A loop tryptophan, accompanied by another tryptophan and nearby phenylalanines, lends an aromatic character to one surface of bacterial glycerol-3-phosphate cytidylyltransferase, the target of the nanobody examined here. All structures are predicted, and every statement about binding is computed from them rather than measured.

The target sequence is: MKKIITYGTFDLLHWGHIRLLERAKELGDHLTVVLSTDEFNQLKDKKAFHNYEQRKYLLEAIKHVDKVIPETSWNQKIADIQTNQIDIFVMGDDWKGQFDFLTPYCNVCYLERTKNISTTYIKQQLAGSIET

The starting nanobody, numbered sequentially rather than by an antibody scheme, is: QVQLQESGGGLVQPGGSLRLSCAASGDVSSIYLMGWYRQSPGKQRELVATIFSNGRTIHVYSVKGRFTISRENAKNAWYLQMNSLKPEDTGVYYCHAVFKNERDSWGQGTQVTVSS

Modelled complex:
Amino acid sequence: MKKIITYGTFDLLHWGHIRLLERAKELGDHLTVVLSTDEFNQLKDKKAFHNYEQRKYLLEAIKHVDKVIPETSWNQKIADIQTNQIDIFVMGDDWKGQFDFLTPYCNVCYLERTKNISTTYIKQQLAGSIET
Amino acid sequence: QVQLQESGGGLVQPGGSLRLSCAASGDVSSIYLMGWYRQSPGKQRELVATIFSNGRTIHVYSVKGRFTISRENAKNAWYLQMNSLKPEDTGVYYCHAVFKNERDSWGQGTQVTVSS
Repeated sequence: MKKIITYGTFDLLHWGHIRLLERAKELGDHLTVVLSTDEFNQLKDKKAFHNYEQRKYLLEAIKHVDKVIPETSWNQKIADIQTNQIDIFVMGDDWKGQFDFLTPYCNVCYLERTKNISTTYIKQQLAGSIET
Repeated sequence: QVQLQESGGGLVQPGGSLRLSCAASGDVSSIYLMGWYRQSPGKQRELVATIFSNGRTIHVYSVKGRFTISRENAKNAWYLQMNSLKPEDTGVYYCHAVFKNERDSWGQGTQVTVSS
């Protein structure tokens, strides 16, 4: 059984998020998502539209996601990997290289983000009829 | 073990500038990120800015455009350039290192006072 871990805020879920989670799950058998708490997002100068509980509820409804745990600090990744017996650490390739220090603990994989699909693209398709 | 020492604090008028320095001793190649935090009187310590080993930076909204975190590799030093200082920026500023083994270390702090 290969266990996969990935990290993020996953706010306002869109097709690109789901594709990343699908591709992460396809690397193994069990996907744990470590979801940034509202407090940790505030530390990172990030204000999610949905609060932590709402984002967790949405993630747990996704068939590719097996477990959701909180991200509360910069320095929990080694402990998360060891405690959950993780085989593969996955992030989007906009972080390429940044987490290579984790290679003594598990495999590190960077997945190419889905190009030409974004929140901006979706909003553009909708914006002719909806203003918020 | 890495030890951190802040310097460059002081008293400054509103609108003024200061440059904080964080000097690291020991094996700095083990640092995965460095952050500046501040603690205002009667408040909790809060993040100001972060720089990752790959050079990526984060600045909190209240200081974006006014403060800049940077690194000087030749000197094993990190800086916080603080421009357009306001009274609400008053506090003790700490540097904080998170290492690749995910242990962390804090400096002793340097006082910044912006007096109107």

Each step mutates the parent, meaning the best binder so far.

The first step, K100V/N101T in CDR3, improves predicted affinity. Valine rests against target Phe101 as lysine did, while position 101 trades a glancing contact with target Ile78 for a backbone hydrogen bond to Asn75. Contacts also shift elsewhere, so neither mutation can be credited alone. Both are carried forward.

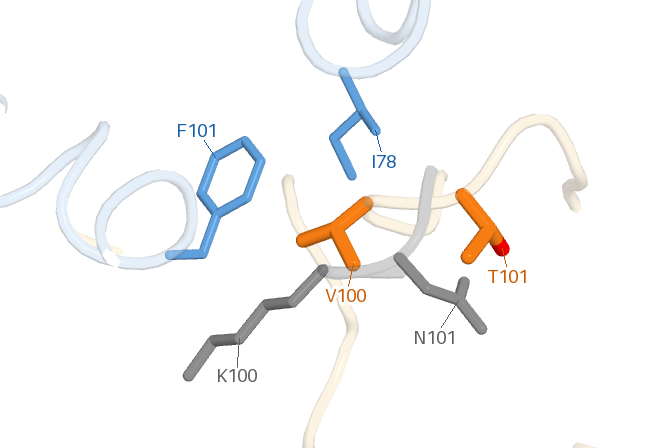
K100V/N101T beside target Ile78 and Phe101, with old side chains gray, new ones orange and target residues blue. Dashes in these pictures mark polar contacts in a single prediction; the text goes by what most predictions agree on, which may be fewer bonds.

The I58H/F99D/V100K variant is predicted to bind more strongly, and becomes the parent. In CDR2, His58 hydrogen-bonds to the backbone of target Lys44, which isoleucine only grazed. In CDR3, Asp99 finds no stable partner, the restored Lys100 still lies against target Phe101, and binder Glu102 gains hydrogen bonds to the target backbone at Lys77 and Ile78.

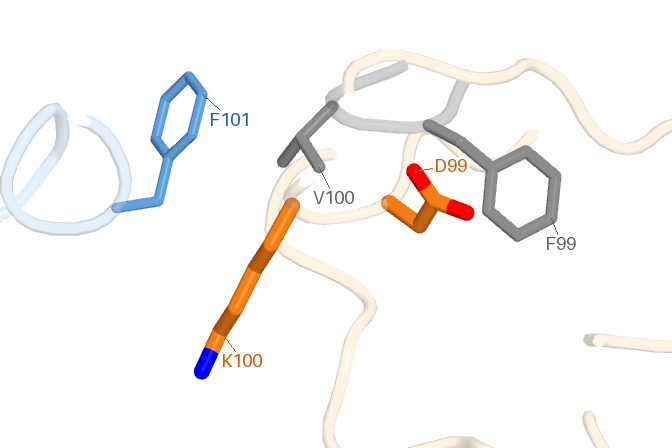
V100K and F99D, with target Phe101.

Should F52R/S53G/N54R be made, recognition is predicted to deteriorate sharply. The parent's CDR2 sets Phe52 against target Trp74, Trp95 and Gln98, while binder Ser53 and Asn54 hydrogen-bond to that glutamine. The variant cannot be placed reliably and is discarded; charged arginines and a flexible glycine plausibly suit this aromatic patch poorly.

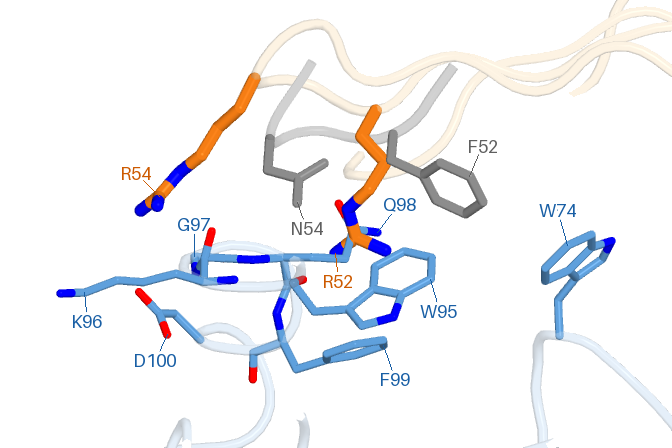
F52R and N54R laid onto the parent's pose, near target Trp74, Trp95, Gln98 and Phe99.

With F52W, predicted affinity improves over the parent. The larger indole keeps the contacts with target Trp74, Trp95 and Gln98 and also reaches Phe99. Fuller packing apparently outweighs the loss of a backbone hydrogen bond from binder Ser53, and the tryptophan is retained.

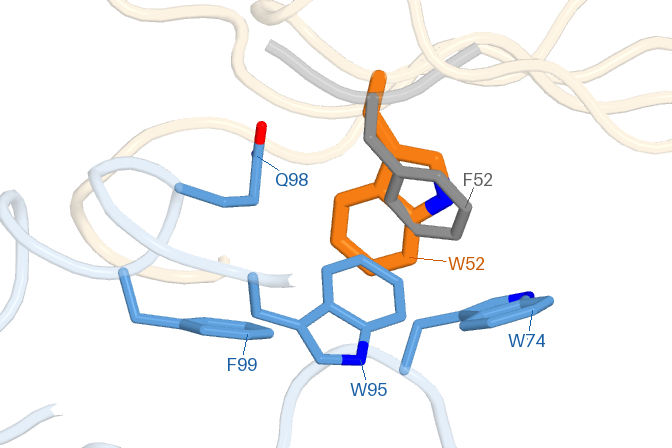
F52W among target Trp74, Trp95, Gln98 and Phe99.

The Y32H/W52F/E102P variant is expected to bind far less strongly, and yields no dependable complex. In the parent, Tyr32 of CDR1 bonds to the backbone of target Trp74, and binder Glu102 bonds to target Asn75 and the backbone of Lys77 and Ile78. Proline lacks both a carboxylate and an amide hydrogen, but its effect cannot be separated from the aromatic replacements. The parent stands.

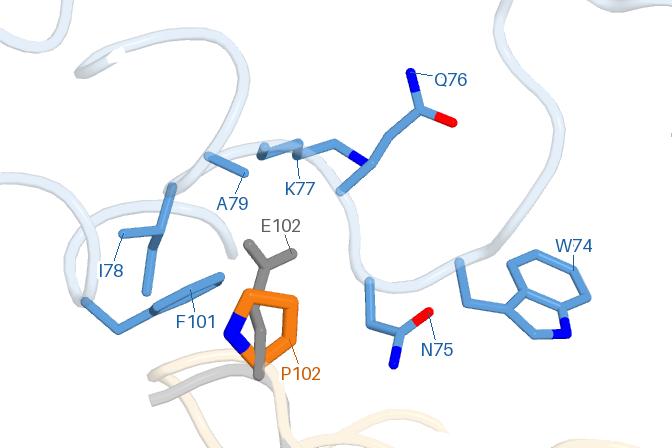
E102P superimposed on the parent's pose, near target Asn75, Lys77 and Ile78.

Should W52M be made alone, modelled recognition deteriorates severely. Methionine touches target Gln98 but gives up Trp74, Trp95 and Phe99, suggesting that a flexible hydrophobic chain cannot replace a broad ring. Tryptophan stays.

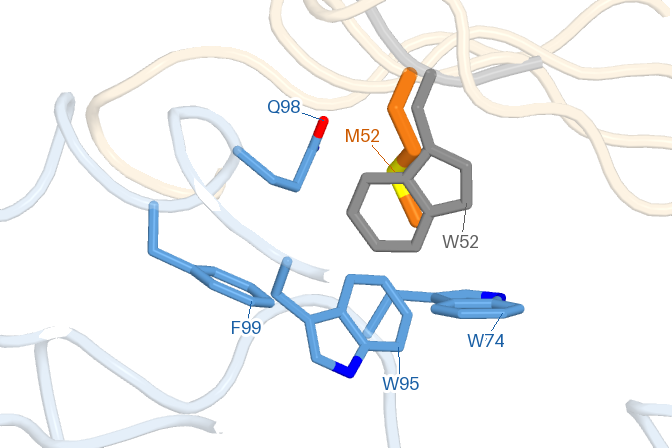
W52M with target Trp74, Trp95, Gln98 and Phe99.

For R56P/K100P, predicted affinity is greatly diminished. The parent's Arg56, in CDR2, forms a salt bridge with target Asp94 and leans on Trp95, while binder Lys100 meets target Phe101. Prolines remove these long side chains and may distort both loops; no credible pose emerges, and neither is kept.

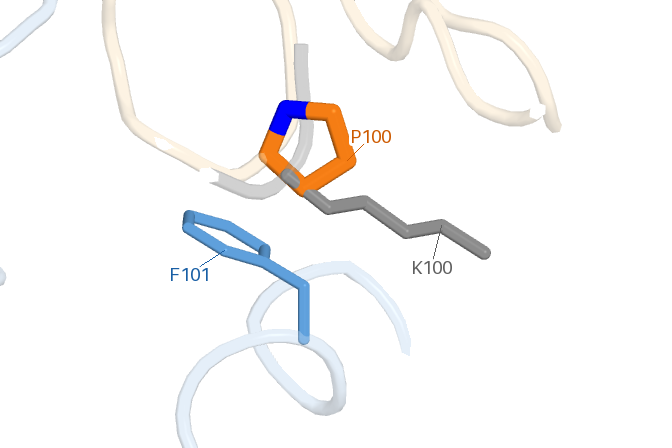
K100P beside target Phe101.

The Y32V/K100V variant is predicted to bind more strongly, and replaces the parent. Position 32 exchanges its hydrogen bond to the backbone of target Trp74 for one from its own backbone to target Gln98. Both positions still contact target Phe101, whose ring may favor compact, nonpolar neighbors.

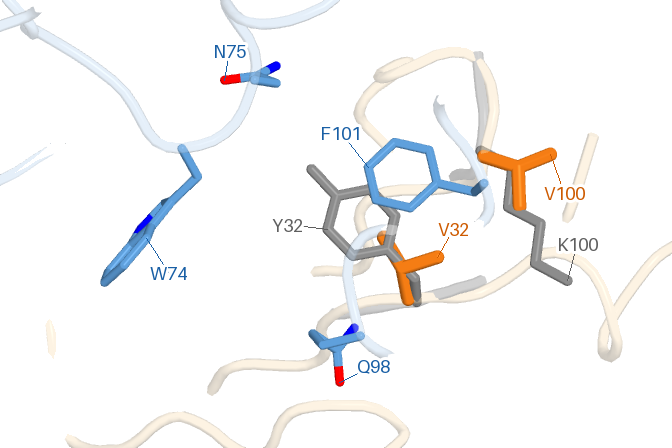
Y32V/K100V near target Trp74, Gln98 and Phe101.

Should V32A/S53N/R56H be introduced, recognition is expected to deteriorate greatly, so the parent is unchanged. Without a trustworthy pose, the causes are conjectural: alanine offers target Phe101 less surface, asparagine may disturb serine's hydrogen bonding to target Gln98, and the shorter, mostly neutral histidine is unlikely to preserve the salt bridge to target Asp94.

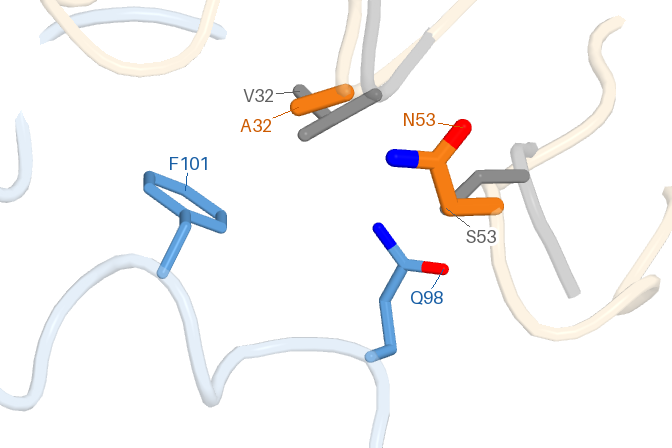
V32A and S53N, with target Gln98 and Phe101.

The reversion H58I diminishes predicted affinity and is rejected. Isoleucine only brushes target Lys44 and Trp74, and its side chain cannot make histidine's hydrogen bond to the Lys44 backbone. Binder Trp52 also loses target Phe99, so the histidine may help to seat CDR2 as a whole.

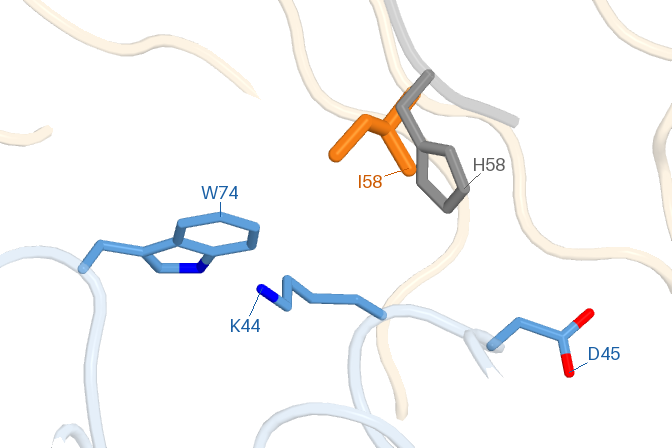
H58I near target Lys44, Asp45 and Trp74.

The W52V/R56Y/D104G variant is computed to bind much less strongly, and is set aside. It removes the indole from the aromatic patch, the charge that pairs with target Asp94, and the CDR3 carboxylate that hydrogen-bonds to target Asn75. Its placement is uncertain, as is each mutation's share of the loss.

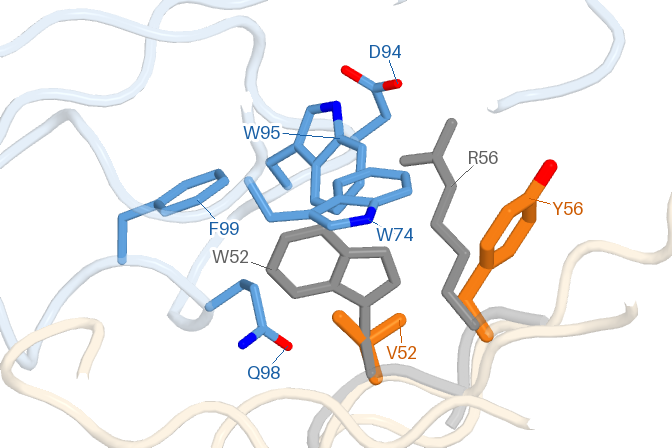
R56Y and W52V overlaid on the parent's pose, near target Trp74, Asp94, Trp95 and Phe99.

Should W52F be made by itself, predicted recognition deteriorates markedly. Phenylalanine holds target Trp74, Trp95 and Gln98 but falls short of Phe99, and binder Tyr37 loses its hydrogen bond to target Trp74. New CDR3 contacts with target Asn75 and Gln76 evidently do not compensate, and the parent is retained.

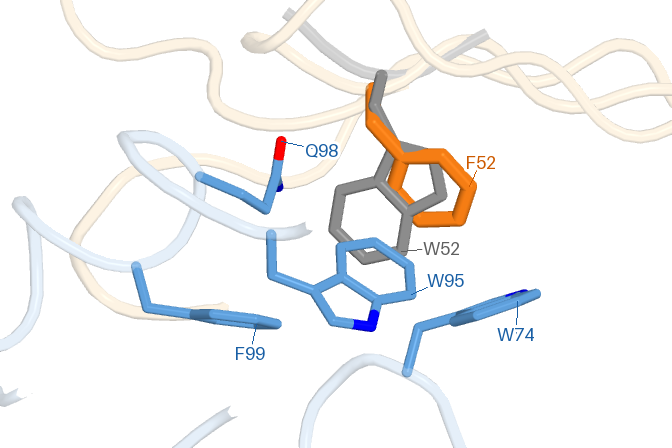
W52F among target Trp74, Trp95, Gln98 and Phe99.

With V32Y/R56K/D104S, modelled affinity is diminished, and the step is not adopted. The contacts do not explain why: lysine preserves the interactions with target Asp94 and Trp95, serine still bonds to target Asn75, and tyrosine adds a hydrogen bond to the backbone of target Trp74.

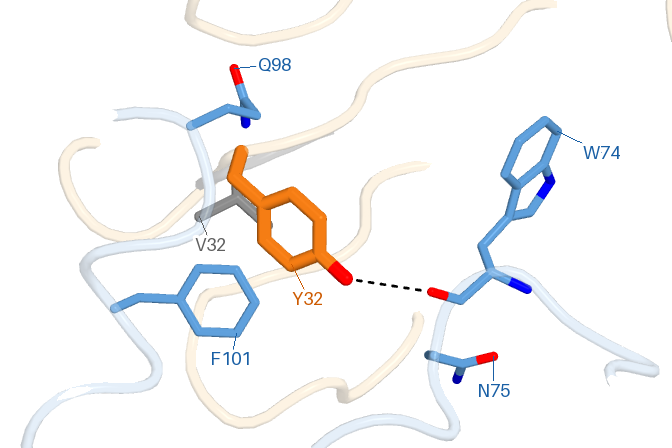
V32Y near target Trp74, Gln98 and Phe101.

The W52F/V98L variant is expected to bind far less strongly. In CDR3, Leu98 reaches target Trp74 where valine merely skimmed Asn75, but position 52 again loses target Phe99. Hydrogen bonds from binder Tyr37 and the backbone of binder Glu102 also disappear. Leucine thus fails to rescue the smaller ring, and both mutations are dropped.

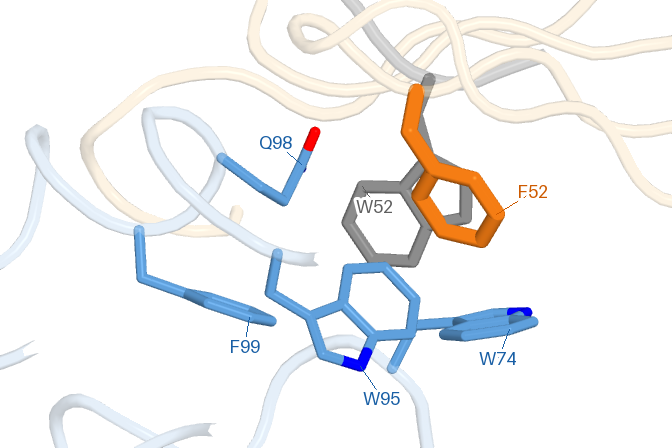
W52F in the double mutant, with target Trp74, Trp95, Gln98 and Phe99.

Should V98I be made, recognition is predicted to improve. The added carbon turns a marginal touch on target Asn75 into packing, and framework Leu47 gains contact with target Trp74, although binder Tyr37 loses its bond there. A closer fit is the likely benefit, and the mutation is kept.

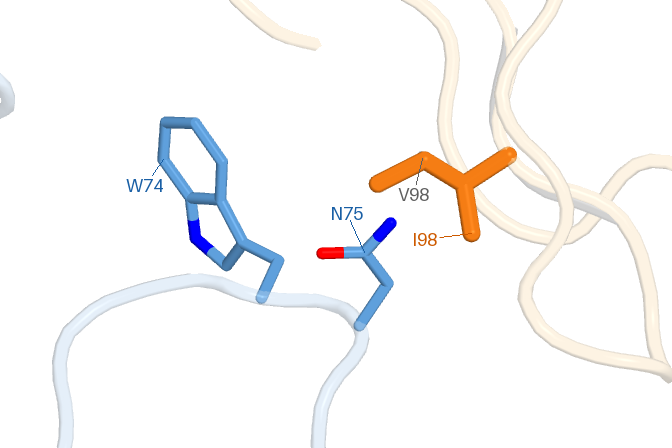
V98I beside target Trp74 and Asn75.

This variant is the best overall. It carries Y32V/F52W/I58H/V98I/F99D/K100V/N101T, has a confidently modelled interface, and is predicted to bind far better than the starting nanobody.

Its sequence is: QVQLQESGGGLVQPGGSLRLSCAASGDVSSIVLMGWYRQSPGKQRELVATIWSNGRTHHVYSVKGRFTISRENAKNAWYLQMNSLKPEDTGVYYCHAIDVTERDSWGQGTQVTVSS

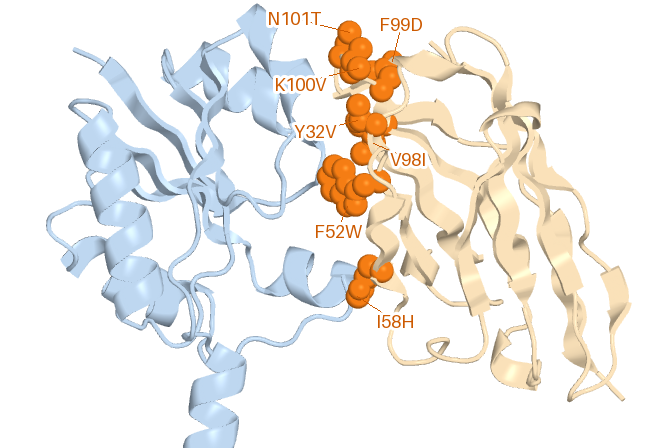
The final complex, with the target pale blue, the binder pale orange and side chains that differ from the start as orange spheres.

The predictions favor, most clearly, a tryptophan at binder position 52 that spans target Trp74, Trp95, Gln98 and Phe99. Single mutations also support histidine at 58, bonding to the backbone of target Lys44, and isoleucine at 98, against target Asn75.

Other preferences rest on combined mutations and are less certain. The favored binder places valines at 32 and 100 against target Phe101, small polar residues at 53 and 54 beside target Gln98, and arginine at 56 across target Asp94 and Trp95. Its Glu102 engages the target's helical backbone at Lys77 and Ile78, and its Asp104 bonds to target Asn75. The predictions argue against smaller or nonaromatic residues at 52 and, more tentatively, against prolines in the contacting loops or the replacement of several polar anchors at once.